The target is oxidation resistance protein 1 from the fish group Otomorpha, and the sequence used here may be just one domain of it. The site is a mostly hydrophobic face built from beta strands and adjoining loops, with a few charged side chains.

The target sequence is: MADHDCCTLVIIRDNHEQVFGAFCTAPLKISSLYYGTGQSFLYSFAPHLEVYKWTFTNSYFIKGSKEYLAFGGGGGHFGLWLCGDLNRGRSQKCETFNNDLLSFTEDFFIDAVEVWALV

The starting binder is a nanobody of 122 residues: QVQLQESGGGLVQPGGSLTLSCAASGYTYREAITGWFRQAPGKENEGVAAIMFIDGSTTYADSVKGRFTISRDNAKDTVYLRMNSLKPEDTAIYYCASLGYDSQGQPYTIYWGQGTQVTVSS

Predicted complex (target, then binder):
């Protein structure tokens, strides 16, 4: 597996047919510490197209364990949170990206997930 | 550099059909998702349809389900929006947008087309 300059694009379609996700400047990994760089972002693609870039307020880009994967943090909120079994997720405004909710609701069920490793 | 160009818009009577094309250039085989969006005068921009590259799965706005079909021709790097049973409410500028990675090594970003006008009127 390529290990340098690998970026990851995460694409989610939820149970309301909304499409959104995250772009990560690192391969996804299990880490109790935040990783990634400020070139990471959150996005909503359908029904509305928005990109939420780094606010420069913290460096809480990506974090994950076997129980979950999260993008963006601060203030007790994750910009995008995915349950480890990928059946459900949550999105809240976080300090890292100052994002809107990525879905219509804070909590959503996942209909499809695509992960692209960009090498 | 990825560039998207829409075509196929025009004037059509209610009940008619049009097919829009979104042609990509700039070595765009790494597009992950492409979608069609529209903006009518005085209204918010809204998503119409999207297609994921890997499995071809699609999503549609409720207002167009059953009437519009999105598809992709990988050999031509072109995404189509076939619009049937057009209504005056479908009048808008239609844009394609893509989340992709060009062959020059630029990171993923959103690429937009310039728009094509669709007008549905008697």
């Amino acid at each position: 597996m390529a290990d340098h300059d690998c970026c990851t694009l995460v694409i989610i379609r939820d149970n309301h047919e909304q499409v959104f996700g995250a772009f990560c400047t690192a391969p996804l990994k299990i880490s109790s510490l935040y990783y990634g760089t400020g070139q990471s972002f959150l996005y909503s693609f359908a029904p509305h197209l928005e990109v939420y870039k780094w606010t420069f307020t913290n460096s809480y880009f990506i974090k994950g364990s076997k129980e979950y994967l999260a993008f963006g943090g601060g203030g007790g909120h994750f910009g995008l949170w995915l349950c480890g079994d990928l059946n459900r997720g949550r999105s809240q405004k976080c300090e890292t990206f100052n994002n809107d909710l990525l879905s219509f609701t804070e909590d959503f069920f996942i209909d499809a997930v695509e992960v692209w490793a960009l090498v | 550099q990825v560039q998207l160009q829409e075509s196929g818009g025009g004037l059509v009577q209610p009940g008619g059909s049009l097919t829009l094309s979104c042609a990509a250039s700039g070595y765009t085989y790494r597009e992950a998702i492409t979608g069609w969006f529209r903006q009518a005068p005085g209204k918010e921009n809204e998503g119409v349809a999207a297609i994921m590259f890997i499995d071809g799965s699609t999503t549609y706005a409720d207002s167009v389900k059953g009437r519009f079909t999105i598809s992709r021709d990988n050999a031509k790097d072109t995404v189509y929006l076939r619009m049937n049973s057009l209504k005056p409410e479908d009048t808008a500028i239609y844009y394609c947008a893509s989340l992709g990675y060009d062959s020059q090594g630029q990171p993923y970003t959103i690429y937009w087309g310039q728009g094509t006008q669709v007008t549905v009127s008697s």

Residues are numbered sequentially along each chain, not by an antibody scheme. All structures and binding outcomes here are computed, not measured.

At the outset, the nanobody's CDR1 touches the target's Trp116 and Phe45, CDR2 lies near the target's Ile11, Glu17 and Glu114, and CDR3 covers a patch that includes the target's Leu9, Phe23 and Leu118. Each variant is compared with the parent sequence, meaning the best design up to that point.

The first variant changes alanine 32 to phenylalanine in CDR1, and the predicted result is weaker binding. Ala32 rests against the target's Trp116, whereas with Phe32 the model cannot place the nanobody reliably. A large ring may simply not fit here. The starting design remains the parent sequence.

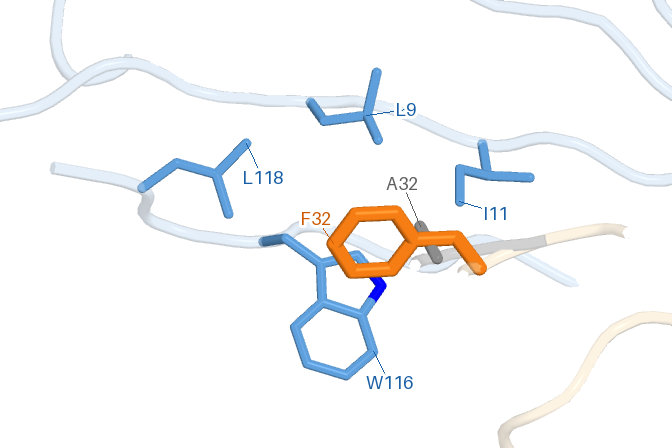
Alanine 32 to phenylalanine near the target's Leu9, Ile11, Trp116 and Leu118, with the old side chain in gray, the new one in orange and target residues in blue. Dashes in these pictures mark polar contacts in a single prediction; the description keeps to bonds found in a majority of the models.

Changing alanine 32 to proline together with isoleucine 33 to leucine is predicted to benefit binding. Pro32 keeps the contact with the target's Trp116 and adds Leu9. Leu33 keeps the target's Phe45 and also reaches Ile11 and Val19. In CDR2, Ser57 now meets the target's Arg13, and Thr59 meets Val19. Both new side chains plausibly fill the hydrophobic surface better, though their contributions cannot be separated. This becomes the parent sequence.

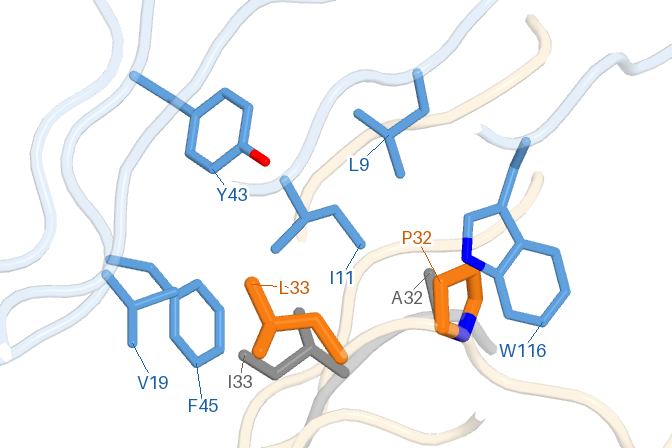
Alanine 32 to proline and isoleucine 33 to leucine, with the target's Leu9, Ile11, Val19, Tyr43, Phe45 and Trp116.

Per the model, leucine 33 to proline combined with tyrosine 108 to histidine in CDR3 severely impairs recognition of the target. In the parent sequence, Leu33 touches the target's Ile11, Val19 and Phe45, and Tyr108 touches Leu9, Phe23 and Leu118. The variant has no dependable bound structure. A second consecutive proline could distort CDR1, and histidine is more polar than the patch it would face, but either or both could be responsible. Neither is kept.

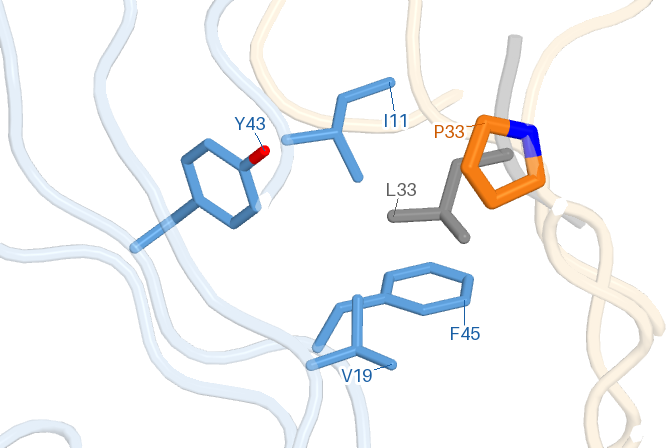
Leucine 33 to proline, beside the target's Ile11, Val19, Tyr43 and Phe45.

For alanine 97 to glycine, at the base of CDR3, the computed consequence is a loss in binding. Ala97 only grazes the target's Phe45 and Leu49, and Gly97 grazes Phe45 alone. The binder's Thr58 gains a backbone hydrogen bond to the target's Arg13, while Ser57 loses its contact there. These small shifts explain little; perhaps glycine loosens the foot of the loop. Alanine stays.

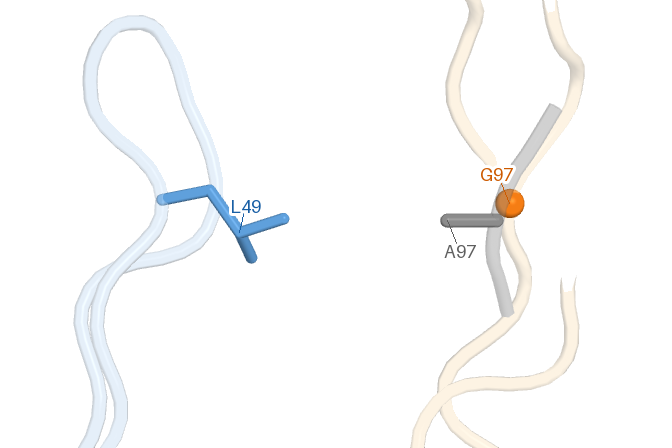
Alanine 97 to glycine, near the target's Leu49.

Pairing proline 107 to serine with isoleucine 110 to leucine, both in CDR3, produces essentially unaltered predicted binding. Ser107 touches the target's Phe23 just as proline does. Ile110 contacts the target's Phe45 and Leu49, while Leu110 retains only Leu49. That loss carries no evident cost in this pairing, but the parent sequence stands.

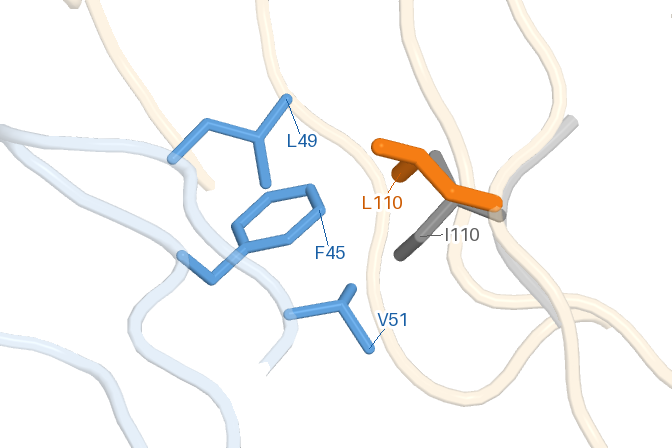
Isoleucine 110 to leucine, with the target's Phe45, Leu49 and Val51.

Relative to the parent sequence, methionine 52 to phenylalanine in CDR2 is expected to be detrimental to binding. Met52 lies against the target's Ile11, Ala112 and Glu114; Phe52 keeps Glu114 but trades the others for Arg13 and Val19. The binder's Leu33 also loses the target's Ile11, and Ile54 loses its backbone hydrogen bond to Glu114. Ser57 swaps its packing against the target's Arg13 for a hydrogen bond, and Thr59 gains one to Glu17, apparently without compensating. Flexible methionine probably fits where a rigid ring displaces its neighbors, and it is retained.

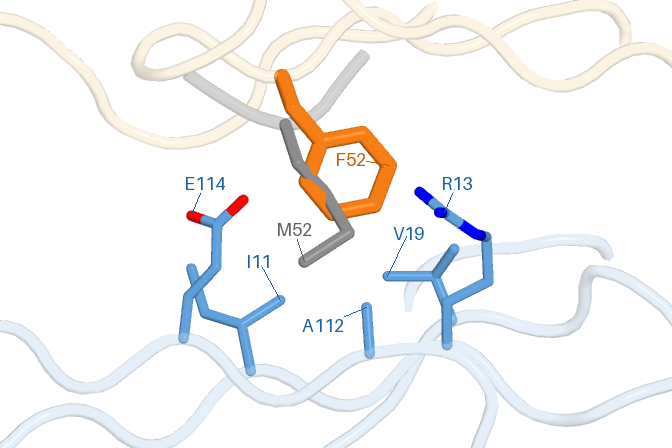
Methionine 52 to phenylalanine, among the target's Ile11, Arg13, Val19, Ala112 and Glu114.

The model suggests that tyrosine 108 to alanine enhances recognition of the target. Tyr108 spans the target's Leu9, Phe23 and Leu118, whereas Ala108 touches only Phe23, which the binder's Tyr101 now reaches too. Removing the bulky ring may let CDR3 settle more comfortably, so a side chain with many contacts is not necessarily a helpful one. Tyrosine is evidently dispensable here, which casts some suspicion on Pro33 in the earlier pair without clearing His108. Ala108 joins the parent sequence.

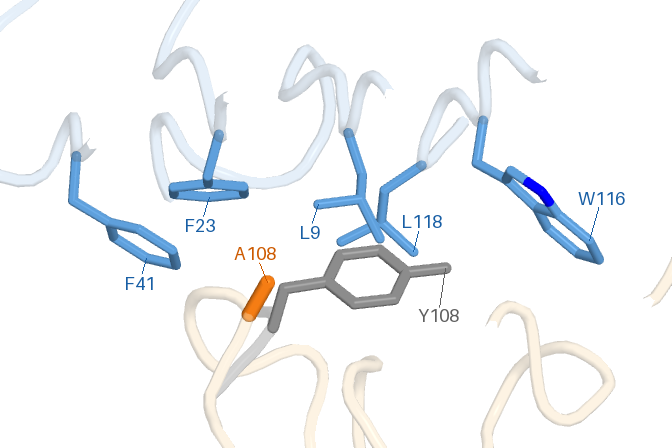
Tyrosine 108 to alanine, with the target's Leu9, Phe23, Phe41, Trp116 and Leu118.

With serine 57 to valine in CDR2, the modelled effect on complex formation is a gain. Ser57 at this stage only brushes the target's Arg13 and Ala112, while Val57 sits against both. Arginine has a hydrocarbon stem below its charged tip, which likely makes a good partner for valine's methyl groups. Elsewhere, the binder's Pro107 picks up the target's Gln39, and Tyr101 lets go of Phe23. Val57 is carried forward.

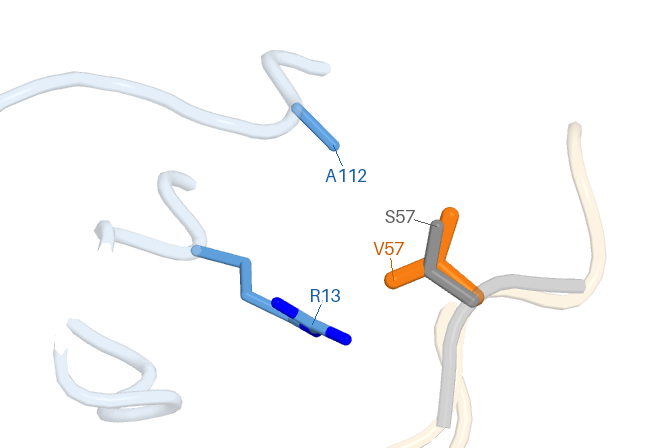
Serine 57 to valine, next to the target's Arg13 and Ala112.

Isoleucine 54 to arginine in CDR2, along with tyrosine 101 to phenylalanine in CDR3, yields about the same predicted binding. Arg54 preserves the backbone hydrogen bond and side-chain contact with the target's Glu114, but gives up Trp116 and gains a hydrogen bond to the backbone of Val115. Phe101 keeps the target's Leu118 and exchanges Val119, including a hydrogen bond to its backbone, for Leu9 and Phe23. The trades may roughly cancel, and neither replacement is adopted.

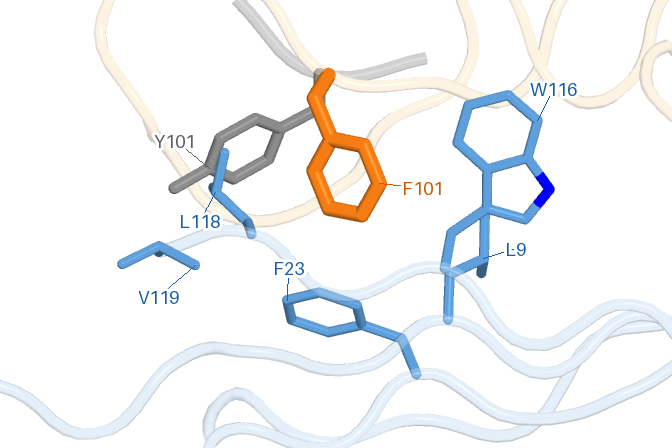
Tyrosine 101 to phenylalanine, with the target's Leu9, Phe23, Trp116, Leu118 and Val119.

Arginine 30 to isoleucine in CDR1 is likely neutral for binding, by the model's estimate. Both side chains lean on the target's Trp116, which suggests that this contact needs some hydrocarbon surface and has little use for the charge. The parent sequence keeps arginine.

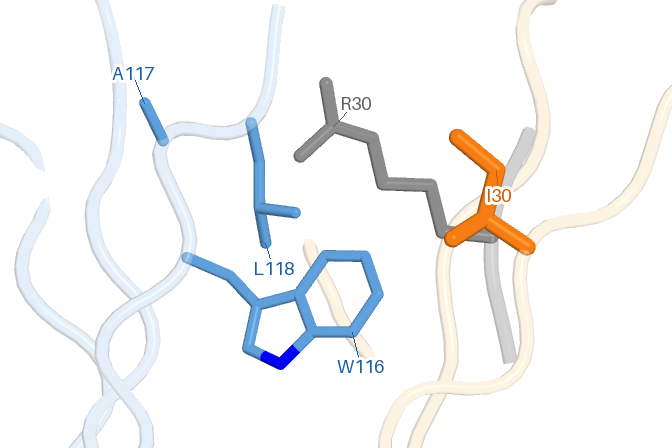
Arginine 30 to isoleucine, near the target's Trp116, Ala117 and Leu118.

According to the prediction, leucine 33 to tyrosine greatly impairs recognition of the target. Leu33 nestles among the target's Ile11, Val19 and Phe45, and with Tyr33 no trustworthy complex emerges. The space seems suited to a medium aliphatic side chain, with too little room for a ring tipped by a polar hydroxyl. Leucine stays.

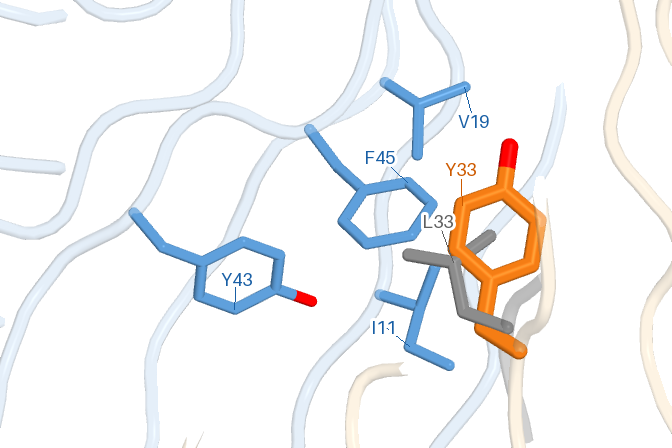
Leucine 33 to tyrosine, facing the target's Ile11, Val19, Tyr43 and Phe45.

Tyrosine 101 to phenylalanine, now on its own, makes no appreciable difference to computed binding. Again the ring holds on to the target's Leu118, leaves Val119 and its backbone hydrogen bond, and takes up Leu9 and Phe23. The hydroxyl therefore seems optional, and by comparison Arg54 was probably close to neutral in the earlier pair. Tyr101 remains.

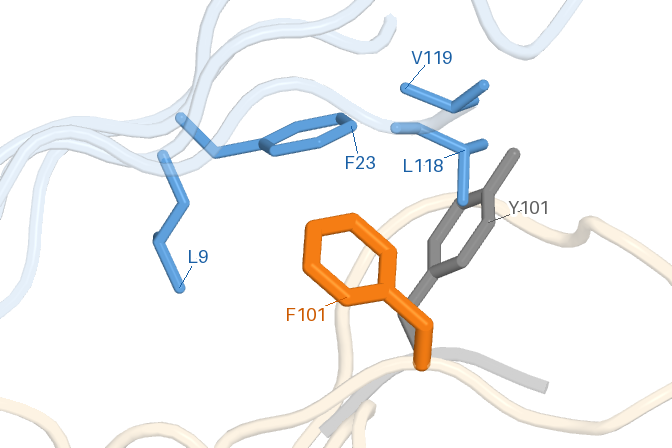
Tyrosine 101 to phenylalanine, beside the target's Leu9, Phe23, Leu118 and Val119.

Three replacements together, threonine 34 to serine in CDR1, aspartate 55 to serine in CDR2 and glutamine 106 to glycine in CDR3, produce tighter predicted binding. Position 34 only skims the target's Phe45 either way, and position 106 has no lasting contact. Asp55 makes a backbone hydrogen bond to the target's Glu114, but brings a negative charge near another. Ser55 keeps that bond, removes the charge and adds a side-chain hydrogen bond to Glu114. The binder's Tyr101 also gains the target's Trp116, while Pro107 loses Gln39. Ser55 offers the most obvious explanation, but it is not tested alone. All three enter the parent sequence.

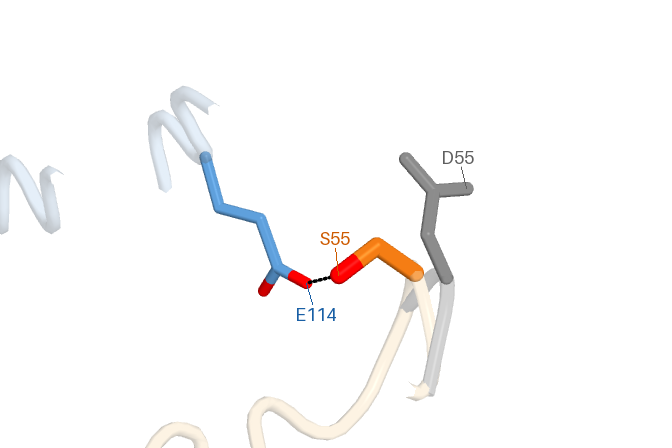
Aspartate 55 to serine, next to the target's Glu114.

Taken alone, isoleucine 110 to leucine is predicted to be detrimental to binding. Ile110 here contacts the target's Phe45, Leu49 and Val51, and Leu110 keeps only Leu49. New contacts arise, from the binder's Met52 to the target's Ala112 and from Tyr101 to Cys7 and the Leu9 backbone, but seem not to compensate. Isoleucine's branching probably suits this patch better. The earlier neutral result involved Ser107 and a different parent sequence, so the cost may depend on context. Isoleucine is retained.

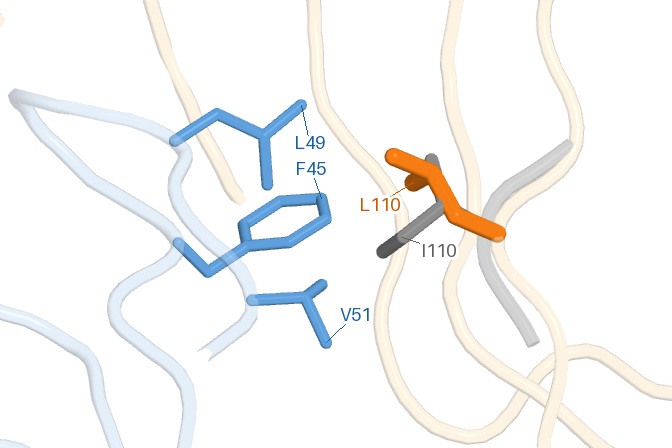
Isoleucine 110 to leucine, against the target's Phe45, Leu49 and Val51.

Per the model, isoleucine 54 to valine probably leaves recognition of the target intact. Val54 keeps the backbone hydrogen bond to the target's Glu114 and the contacts with Glu114 and Trp116, although the binder's Thr59 no longer leans on Glu17. Isoleucine, valine and arginine all preserve that backbone bond, which may explain the tolerance here. The parent sequence is unchanged.

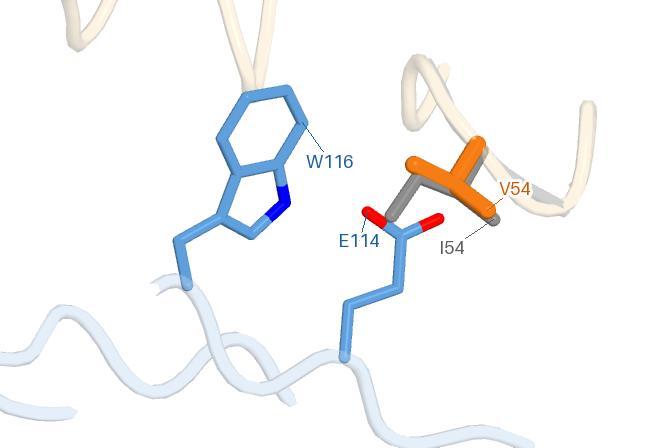
Isoleucine 54 to valine, with the target's Glu114 and Trp116.

The predicted consequence of proline 32 to leucine is a loss in binding. Leu32 touches the target's Leu9 and Trp116 just as proline does, but other contacts disappear: the binder's Ile54 with the target's Glu114, Tyr101 with Trp116, and Ile110 with Phe45. As with phenylalanine, extra bulk may push the nanobody out of position, and proline's rigidity may also help. Proline stays.

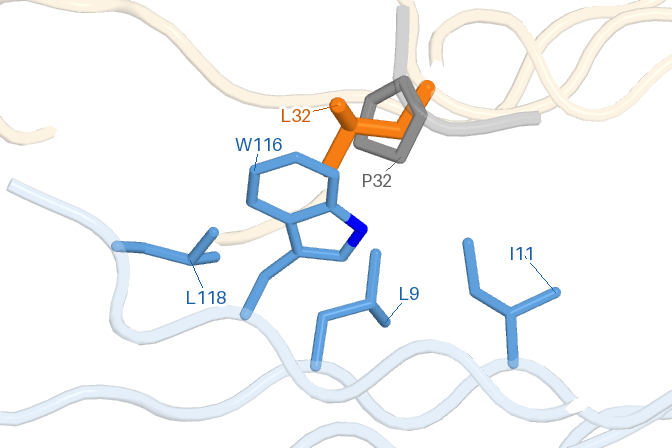
Proline 32 to leucine, near the target's Leu9, Ile11, Trp116 and Leu118.

The best design overall carries Pro32, Leu33, Ser34, Ser55, Val57, Gly106 and Ala108. It is predicted to bind far better than the starting nanobody, and its interface is modelled with confidence.

Its sequence is: QVQLQESGGGLVQPGGSLTLSCAASGYTYREPLSGWFRQAPGKENEGVAAIMFISGVTTYADSVKGRFTISRDNAKDTVYLRMNSLKPEDTAIYYCASLGYDSQGGPATIYWGQGTQVTVSS

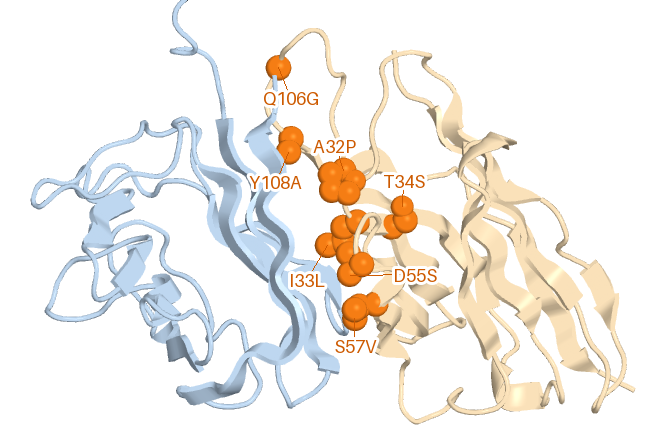
The final complex, with the target in pale blue, the binder in pale orange and the side chains that differ from the start as orange spheres.

For this target, the predictions favor closely fitted hydrophobic side chains over bulky ones. In CDR1, that means compact proline at 32 against the target's Leu9 and Trp116, and leucine at 33 among Ile11, Val19 and Phe45. In CDR2, it means flexible methionine at 52 and valine at 57 beside the target's Arg13, with backbone hydrogen bonds to Glu114 and Arg13 and probably a neutral hydrogen-bond donor at 55. In CDR3, they favor alanine at 108, isoleucine at 110 and either tyrosine or phenylalanine at 101.

The binder's Phe37, Leu99 and Trp112 complete the cover over the target's Phe45 and Leu49, and its Lys65 forms a salt bridge with Glu17, though none of these is varied. Positions 30 and 54 appear forgiving. The predictions argue against large side chains at 32, aromatic rings at 33 and 52, glycine at 97 and, less certainly, proline at 33 or a negative charge beside the target's Glu114.